Shaping a minibinder against a GIY-YIG nuclease family protein

The site on this GIY-YIG nuclease family protein posed a mixed chemical problem. Aromatic loop residues lay among arginines and lysines, so a binder had to cover nonpolar rings while accommodating positive charges and exposed backbone.

Target sequence: MKGIYVLIILVDKNIDVNVGALGKISFKKGLYAYVGSAQNNLEKRVKRHFKKHKRSFWHIDYLLLKTHVKIVKVFYKDAGKAEECRVAEELNRKGAPITGFGSSDCKCKSHLIRIKDYWFLKESMEEMNS

Starting binder, 76 residues: QYVTEDDLEDMRLDIQIKKAALEKARREARELGTPESIARFAFTEKEYNHAQGDLKSNEAAFAEQEARAAATGQSQ

The predicted pose of the binder on its target:
């Protein structure tokens, strides 16, 4: 299927990560939400995000390949770009965005946001069983 | 296993998005000439160039996978 997804990511220690062209970014211990989409196969794209042996491409790859970083939950929705941007914008308002992360054609500040919780996603998105 | 053809297709689509963003930033820098617009163009160019390098790395990994699979899968 194609669609949008939100990765809930736990960073269990303060770490520094070199994120491609963004350079070094400091990540505080905590929960993060990453908003993405897949045009071909959402399940395969999410599966790739779980792999620890791969070459980087997207900004999120640089973070997910680090020790102390893991995906703890995945939400998804059968929706297009407009909904991807809406979800990212809502997360940007509710949390602390990592500015410029996840370059896209959305107008929001970031597709990676430090959050306190994610309960509001359960109301609008489906949880993926791995 | 490490990278699939679908992965490469998605990366190439992302490169096209970045190329469009770069062309827009280039035009804005030319038209506005502000320090902000010039800096945005420079950053967008860095993003595009970095993504191209990452794509090439992933393409090389895919080619290596294909070559290894062919060598182990060859039979009489």
């Amino acid at each position: 299927m194609k669609g949008i997804y939100v990765l809930i990511i736990l960073v269990d220690k303060n770490i520094d990560v070199n994120v491609g062209a963004l350079g070094k970014i400091s990540f505080k211990k905590g929960l993060y939400a990453y908003v993405g989409s897949a045009q071909n196969n959402l399940e395969k794209r999410v599966k790739r995000h779980f792999k620890k042996h791969k070459r980087s491409f997207w900004h999120i790859d640089y973070l997910l390949l680090k020790t102390h970083v893991k995906i703890v939950k995945v939400f998804y929705k059968d929706a297009g770009k407009a909904e991807e941007c809406r979800v990212a914008e809502e997360l940007n308002r509710k949390g602390a965005p990592i500015t410029g992360f996840g370059s896209s054609d959305c107008k929001c500040k970031s597709h990676l946001i430090r959050i306190k919780d994610y309960w509001f996603l359960k109301e609008s998105m489906e949880e993926m069983n791995s | 296993q490490y990278v699939t053809e679908d992965d490469l297709e998605d990366m190439r689509l992302d490169i096209q998005i970045k190329k469009a963003a770069l062309e827009k930033a280039r035009r804005e820098a030319r038209e506005l000439g502000t320090p902000e617009s010039i800096a945005r163009f420079a950053f967008t160019e860095k993003e595009y160039n970095h993504a191209q390098g990452d794509l090439k790395s992933n393409e090389a990994a895919f080619a290596e996978q294909e070559a290894r699979a062919a060598a182990t899968g060859q039979s009489q």

All structures and binding outcomes here were predicted by computer, and none was measured.

At the start, binder M11, D14 and I15 on helix 1 and A51, D54 and L55 on helix 2 surrounded target F57. Helix 2 also lay against target G20, A21 and L22. Each mutant was built from, and compared with, the best design so far, called the incumbent.

1. Engineered into the starting design, Y2Q/D10Y/E47Q greatly loosened predicted binding. Binder Y2, in the N-terminal loop, had rested on target H53, while D10 had paired with target R45 and E47 had hydrogen-bonded to target H59. The mutant could not be placed reliably, leaving the cause unresolved.

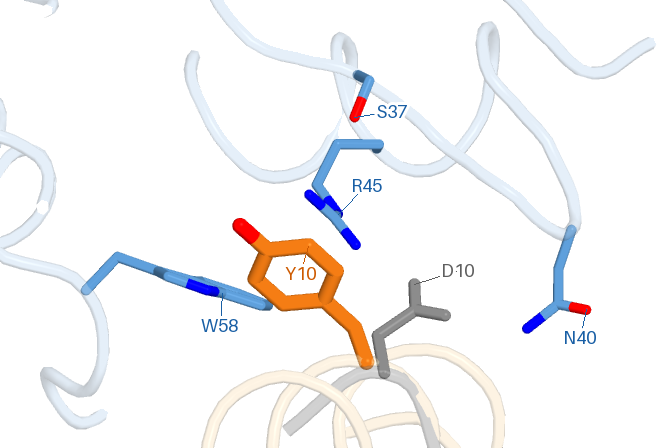
D10Y overlaid on the incumbent's pose, with the old side chain gray, the new one orange, and target residues including R45 and W58 blue. Each close-up shows one of several predicted models, with close polar atoms joined by dashes; some don't hold up in repeat predictions, and the text doesn't count them.

2. Consider Y2R/F43H: its predicted affinity fell far below the incumbent's. Binder R2 lost the tyrosine's contact with target H53, and H43 on helix 2 only grazed target L22. Both substitutions increased polarity, and the reduced packing plausibly outweighed gains such as a salt bridge from binder D7 to target R48.

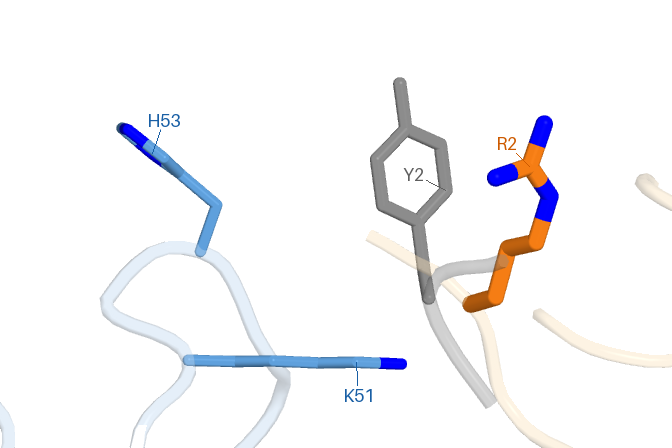
Y2R with target K51 and H53.

3. With H50Q/N58S in place, the incumbent was predicted to be much the better binder. On helix 2, Q50 only brushed target G20 and A21, and the shorter S58 lost the hydrogen bond to target S56's backbone. Binder D54 also lost its bond to target Y62, suggesting wider loosening.

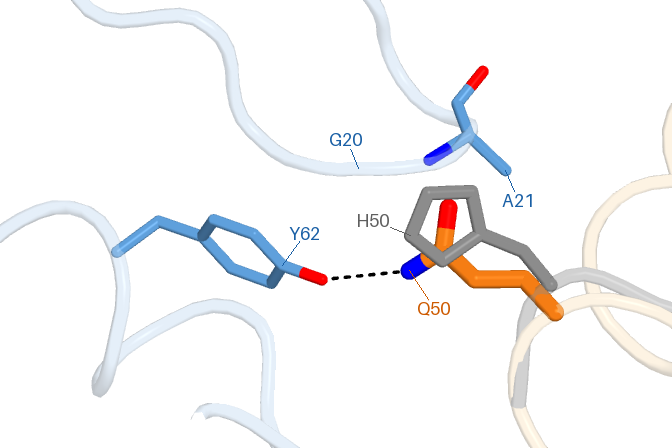
H50Q with target G20, A21 and Y62.

4. The modelled interaction between the target and the H50F/L55R mutant was about unchanged, and the incumbent stayed. Binder F50 still covered target G20 and A21, suggesting that either flat ring suited this loop. The new arginine kept leucine's contact with target F57, perhaps through its aliphatic stem.

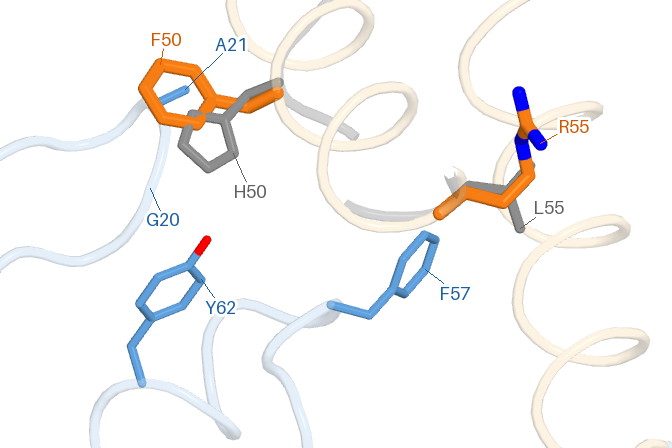
H50F/L55R with target G20, A21, F57 and Y62.

5. Introduced into helix 1, D7H/E9A sharply weakened predicted binding and left no dependable pose. Binder D7 had only skimmed target R48 and W58, and E9 target N40. Such light contacts did not explain the loss, although removing negative charge near a basic surface may have contributed.

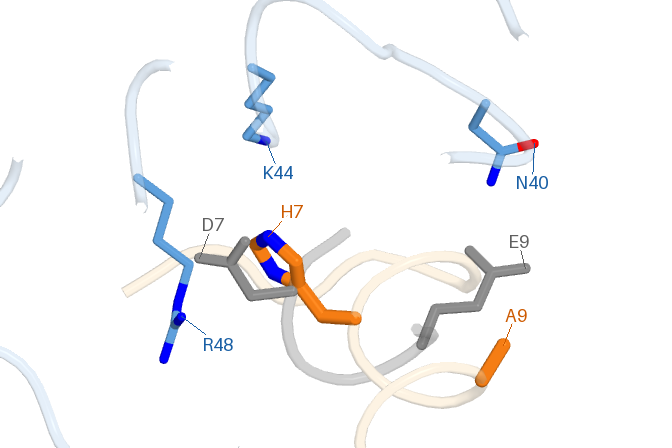
D7H/E9A with target N40, K44 and R48.

6. For Y2Q/M11V, computed affinity was far lower and the pose uncertain. Binder M11 had lain against target F57 and W58, which a short, branched valine might struggle to reach. The simultaneous loss of binder Y2's ring prevented assigning the effect to either substitution.

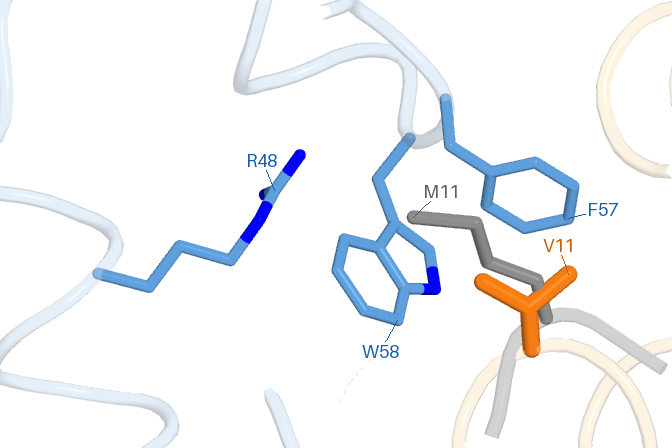
M11V with target R48, F57 and W58.

7. Making Y2M/A61S left the incumbent far ahead in predicted binding. Binder Y2 had contacted target H53, and A61 on helix 2 had touched target R55. Losing a ring or adding a hydroxyl might have disturbed that packing, but no trustworthy pose was available to check.

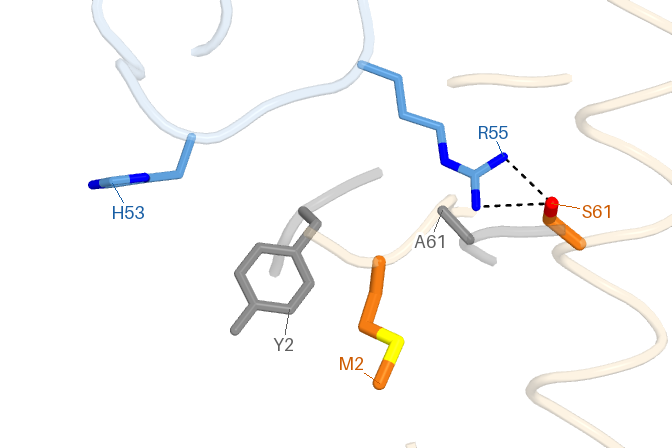
Y2M/A61S with target H53 and R55.

8. The target's modelled interaction with E9L/E47A/A51E suffered badly, and no clear binding arrangement emerged. Binder A47 lacked a side chain able to hydrogen-bond to target H59, while E51 put a carboxylate where a methyl group had met target F57. Either could have been costly.

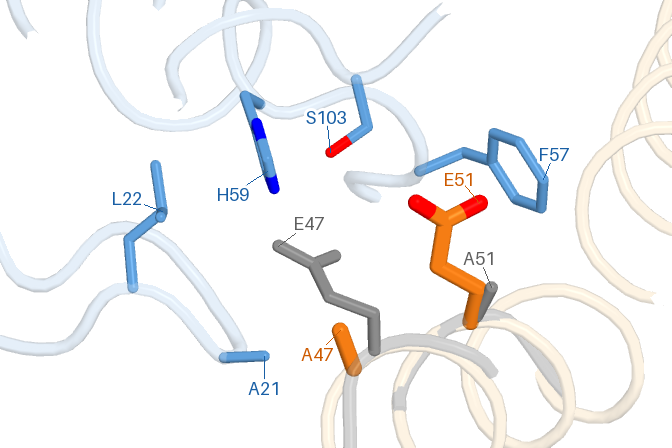
E47A/A51E overlaid on the incumbent's pose, with target A21, F57 and H59.

9. Built into the incumbent, I15M/E47Q/H50D greatly reduced predicted binding. The substitutions altered the binder's partners for target F57, H59 and the G20–A21 loop, respectively. Aspartate was plausibly a poor replacement for the ring at binder position 50, though the mutant's placement was too uncertain to confirm this.

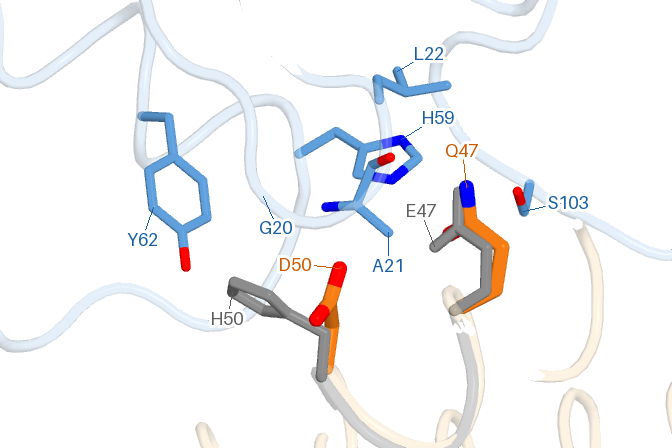
E47Q/H50D overlaid on the incumbent's pose, with target G20, A21 and H59.

10. Consider D7Y/D10Q: predicted affinity dropped steeply, with no reliable pose. Helix 1 gave up carboxylates near target R48 and R45 and gained larger side chains beside target W58. Lost attraction and added crowding could not be separated.

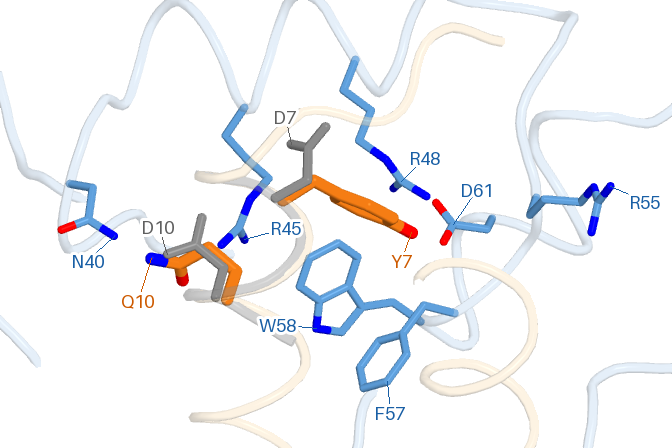
D7Y/D10Q overlaid on the incumbent's pose, with target R45, R48 and W58.

11. Against Q1Y/D10W/M11F, the incumbent was expected to bind far better. Binder Q1 had made a backbone hydrogen bond with target K51, and D10 and M11 had both contacted target W58. Adjacent large rings may have overfilled that space, but the complex could not be modelled with confidence.

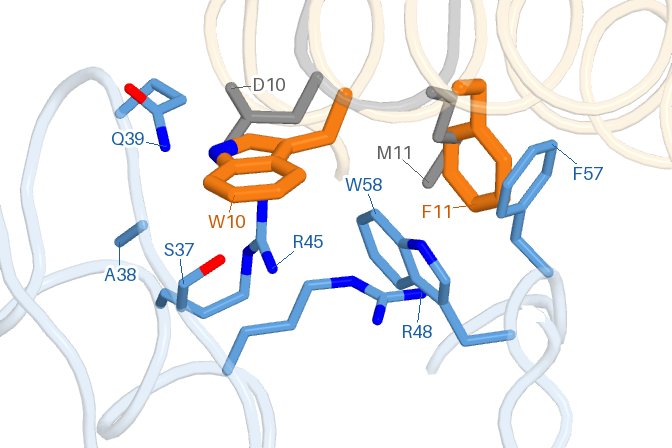
D10W/M11F overlaid on the incumbent's pose, with target R45, F57 and W58.

12. The predicted interaction with E47S/D54K suffered severely, and its geometry was unresolved. Binder E47 and D54 had hydrogen-bonded to target H59 and Y62, respectively. Serine may have been too short, while lysine replaced a hydrogen-bond acceptor with a positive charge near an already basic loop.

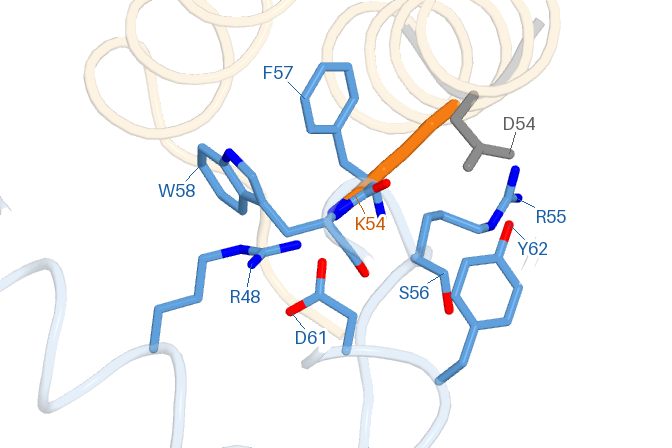
D54K overlaid on the incumbent's pose, with target R55, S56, F57 and Y62.

13. Engineered into the incumbent, E9L/A51K/N58Y loosened predicted binding. The new lysine still contacted target F57, and binder Y58 hydrogen-bonded to target R48 and the backbone of target R55. However, binder D54 lost its contacts with target S56 and Y62, and binder Y2 left target H53, possibly outweighing the new bonds.

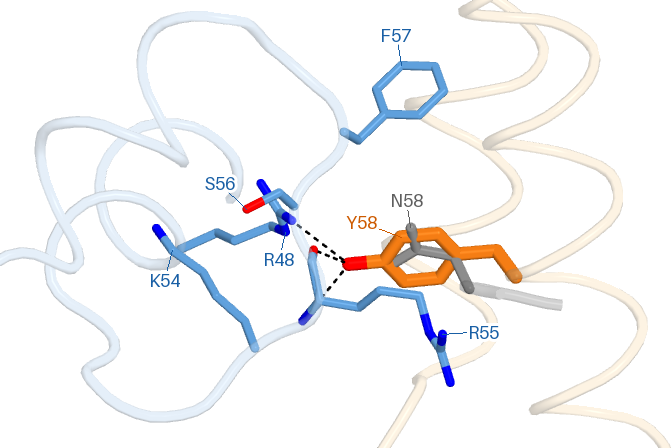
N58Y with target R48, R55 and S56.

14. For E9S/D10K/M11I, computed affinity was much lower, and no convincing pose emerged. Binder K10 reversed the charge facing target R45, probably inviting repulsion. Branched I11 may also have fitted target F57 and W58 less well than flexible methionine.

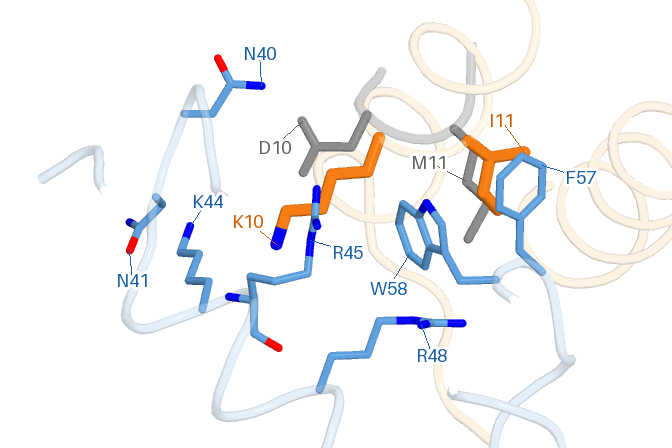
D10K/M11I overlaid on the incumbent's pose, with target R45, F57 and W58.

15. With Q1W/M11W/S57Y made, the incumbent remained by far the stronger predicted binder. Binder W11 reached target R48, F57 and W58, and Y57 still bonded to target R55. Yet binder W1 made no lasting contact, E47 left target A21, and D54 left target S56 and Y62, suggesting that added bulk unseated helix 2.

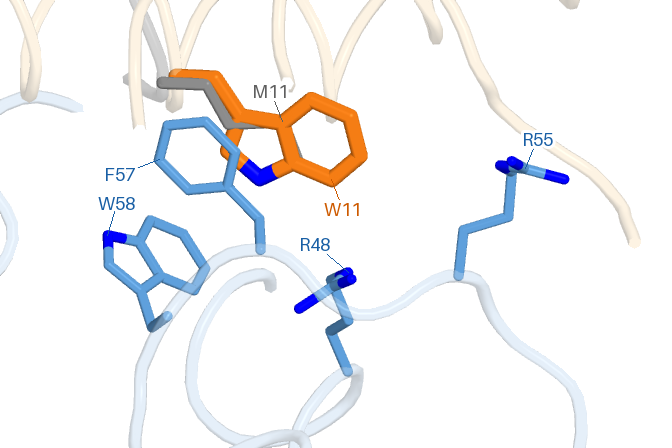
M11W with target R48, F57 and W58.

16. The modelled interaction with D10A/E47D benefited, and this mutant became the incumbent. Binder A10 kept contact with target W58 while giving up the salt bridge to target R45, which therefore seemed dispensable. The shorter binder D47 retained target A21 and H59 as partners, and binder F43 now reached target A21 too. Smaller side chains perhaps allowed closer seating, although neither substitution was tested alone.

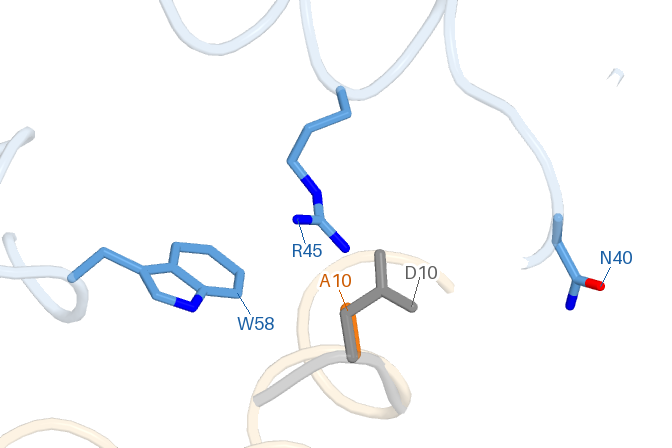
D10A with target N40, R45 and W58.

17. Added to the new incumbent, D14Y/N58Y greatly weakened predicted binding and left the pose in doubt. Binder D14 had bordered target F57, and N58 had hydrogen-bonded to target S56's backbone. Tyrosines may have been too large to take over these close-range roles.

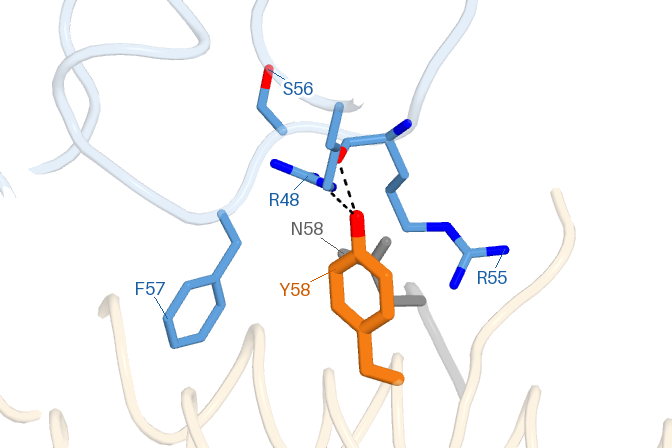
N58Y with target R48, R55, S56 and F57.

18. Consider E5K/T44V/D47N: predicted affinity rose, and all three substitutions were carried forward. Binder N47 kept the hydrogen bond to target H59 and added contact with target S104, which V44 on helix 2 also brushed. K5 on helix 1 had no stable partner. Binder D14 gained a hydrogen bond to target W58 but approached the like-charged target D105. A neutral amide at binder position 47 may have been easier to bury, though its contribution was not isolated.

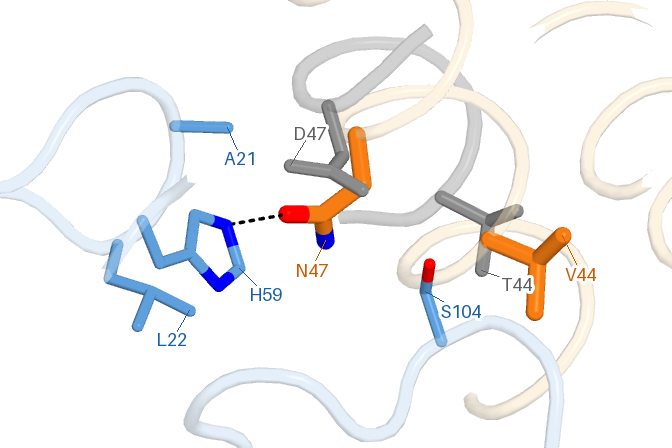
T44V/D47N with target A21, H59 and S104.

19. Making A10F/F43L/V44I left the incumbent the better predicted binder. Binder F10 added contact with target K44, but L43 only grazed target L22, where phenylalanine had covered target L22, G100 and S104. Binder I44 made no lasting contact, and binder I17 and A21 parted from target D105. The lost packing probably outweighed the gain.

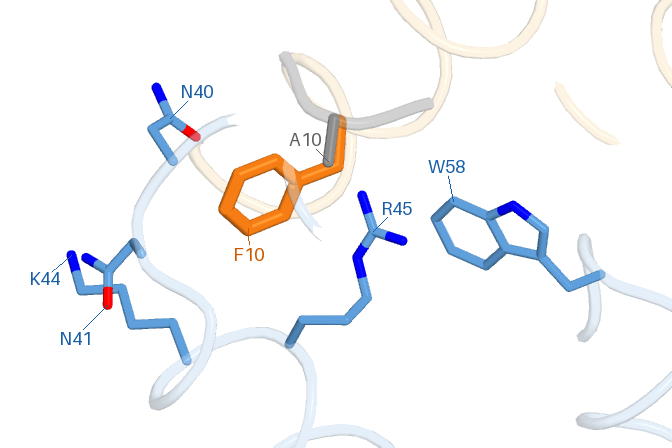
A10F with target K44, R45 and W58.

The best design overall was mutant 18, which carried E5K/D10A/T44V/E47N relative to the start and was predicted to bind far better than it.

Final sequence: QYVTKDDLEAMRLDIQIKKAALEKARREARELGTPESIARFAFVEKNYNHAQGDLKSNEAAFAEQEARAAATGQSQ

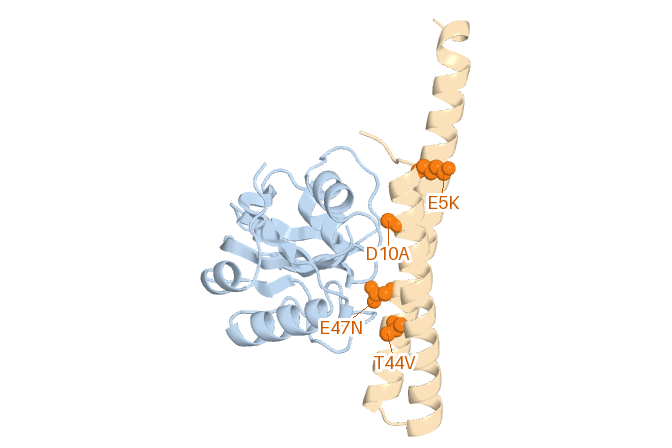
The final complex, with the target pale blue, the binder pale orange and the E5K/D10A/T44V/E47N side chains as orange spheres.

The predictions favored a close-fitting, largely nonpolar enclosure for target F57 and W58, built from binder A10, M11, I15, A51 and L55. Position 10 did best with a small side chain and position 11 with flexible methionine, while position 55 tolerated arginine in one combination. Against the target's G20–L22 stretch, they favored flat rings: phenylalanine at binder position 43 and histidine or phenylalanine at 50.

Around that core, they favored short polar side chains, with binder D14 hydrogen-bonding to target W58, N47 to target H59, D54 to target Y62 and N58 to target S56's backbone. Binder D6, D7 and E28 supplied acidic partners for target K44, R48 and K107. Because every mutant combined substitutions, these preferences remained inferences. Within that limit, the predictions argued against bulky rings at binder positions 10, 11, 14 and 58, lysine at 10 or 54, charge at 51, and removing the acid at 7 or the ring at 43 or 50.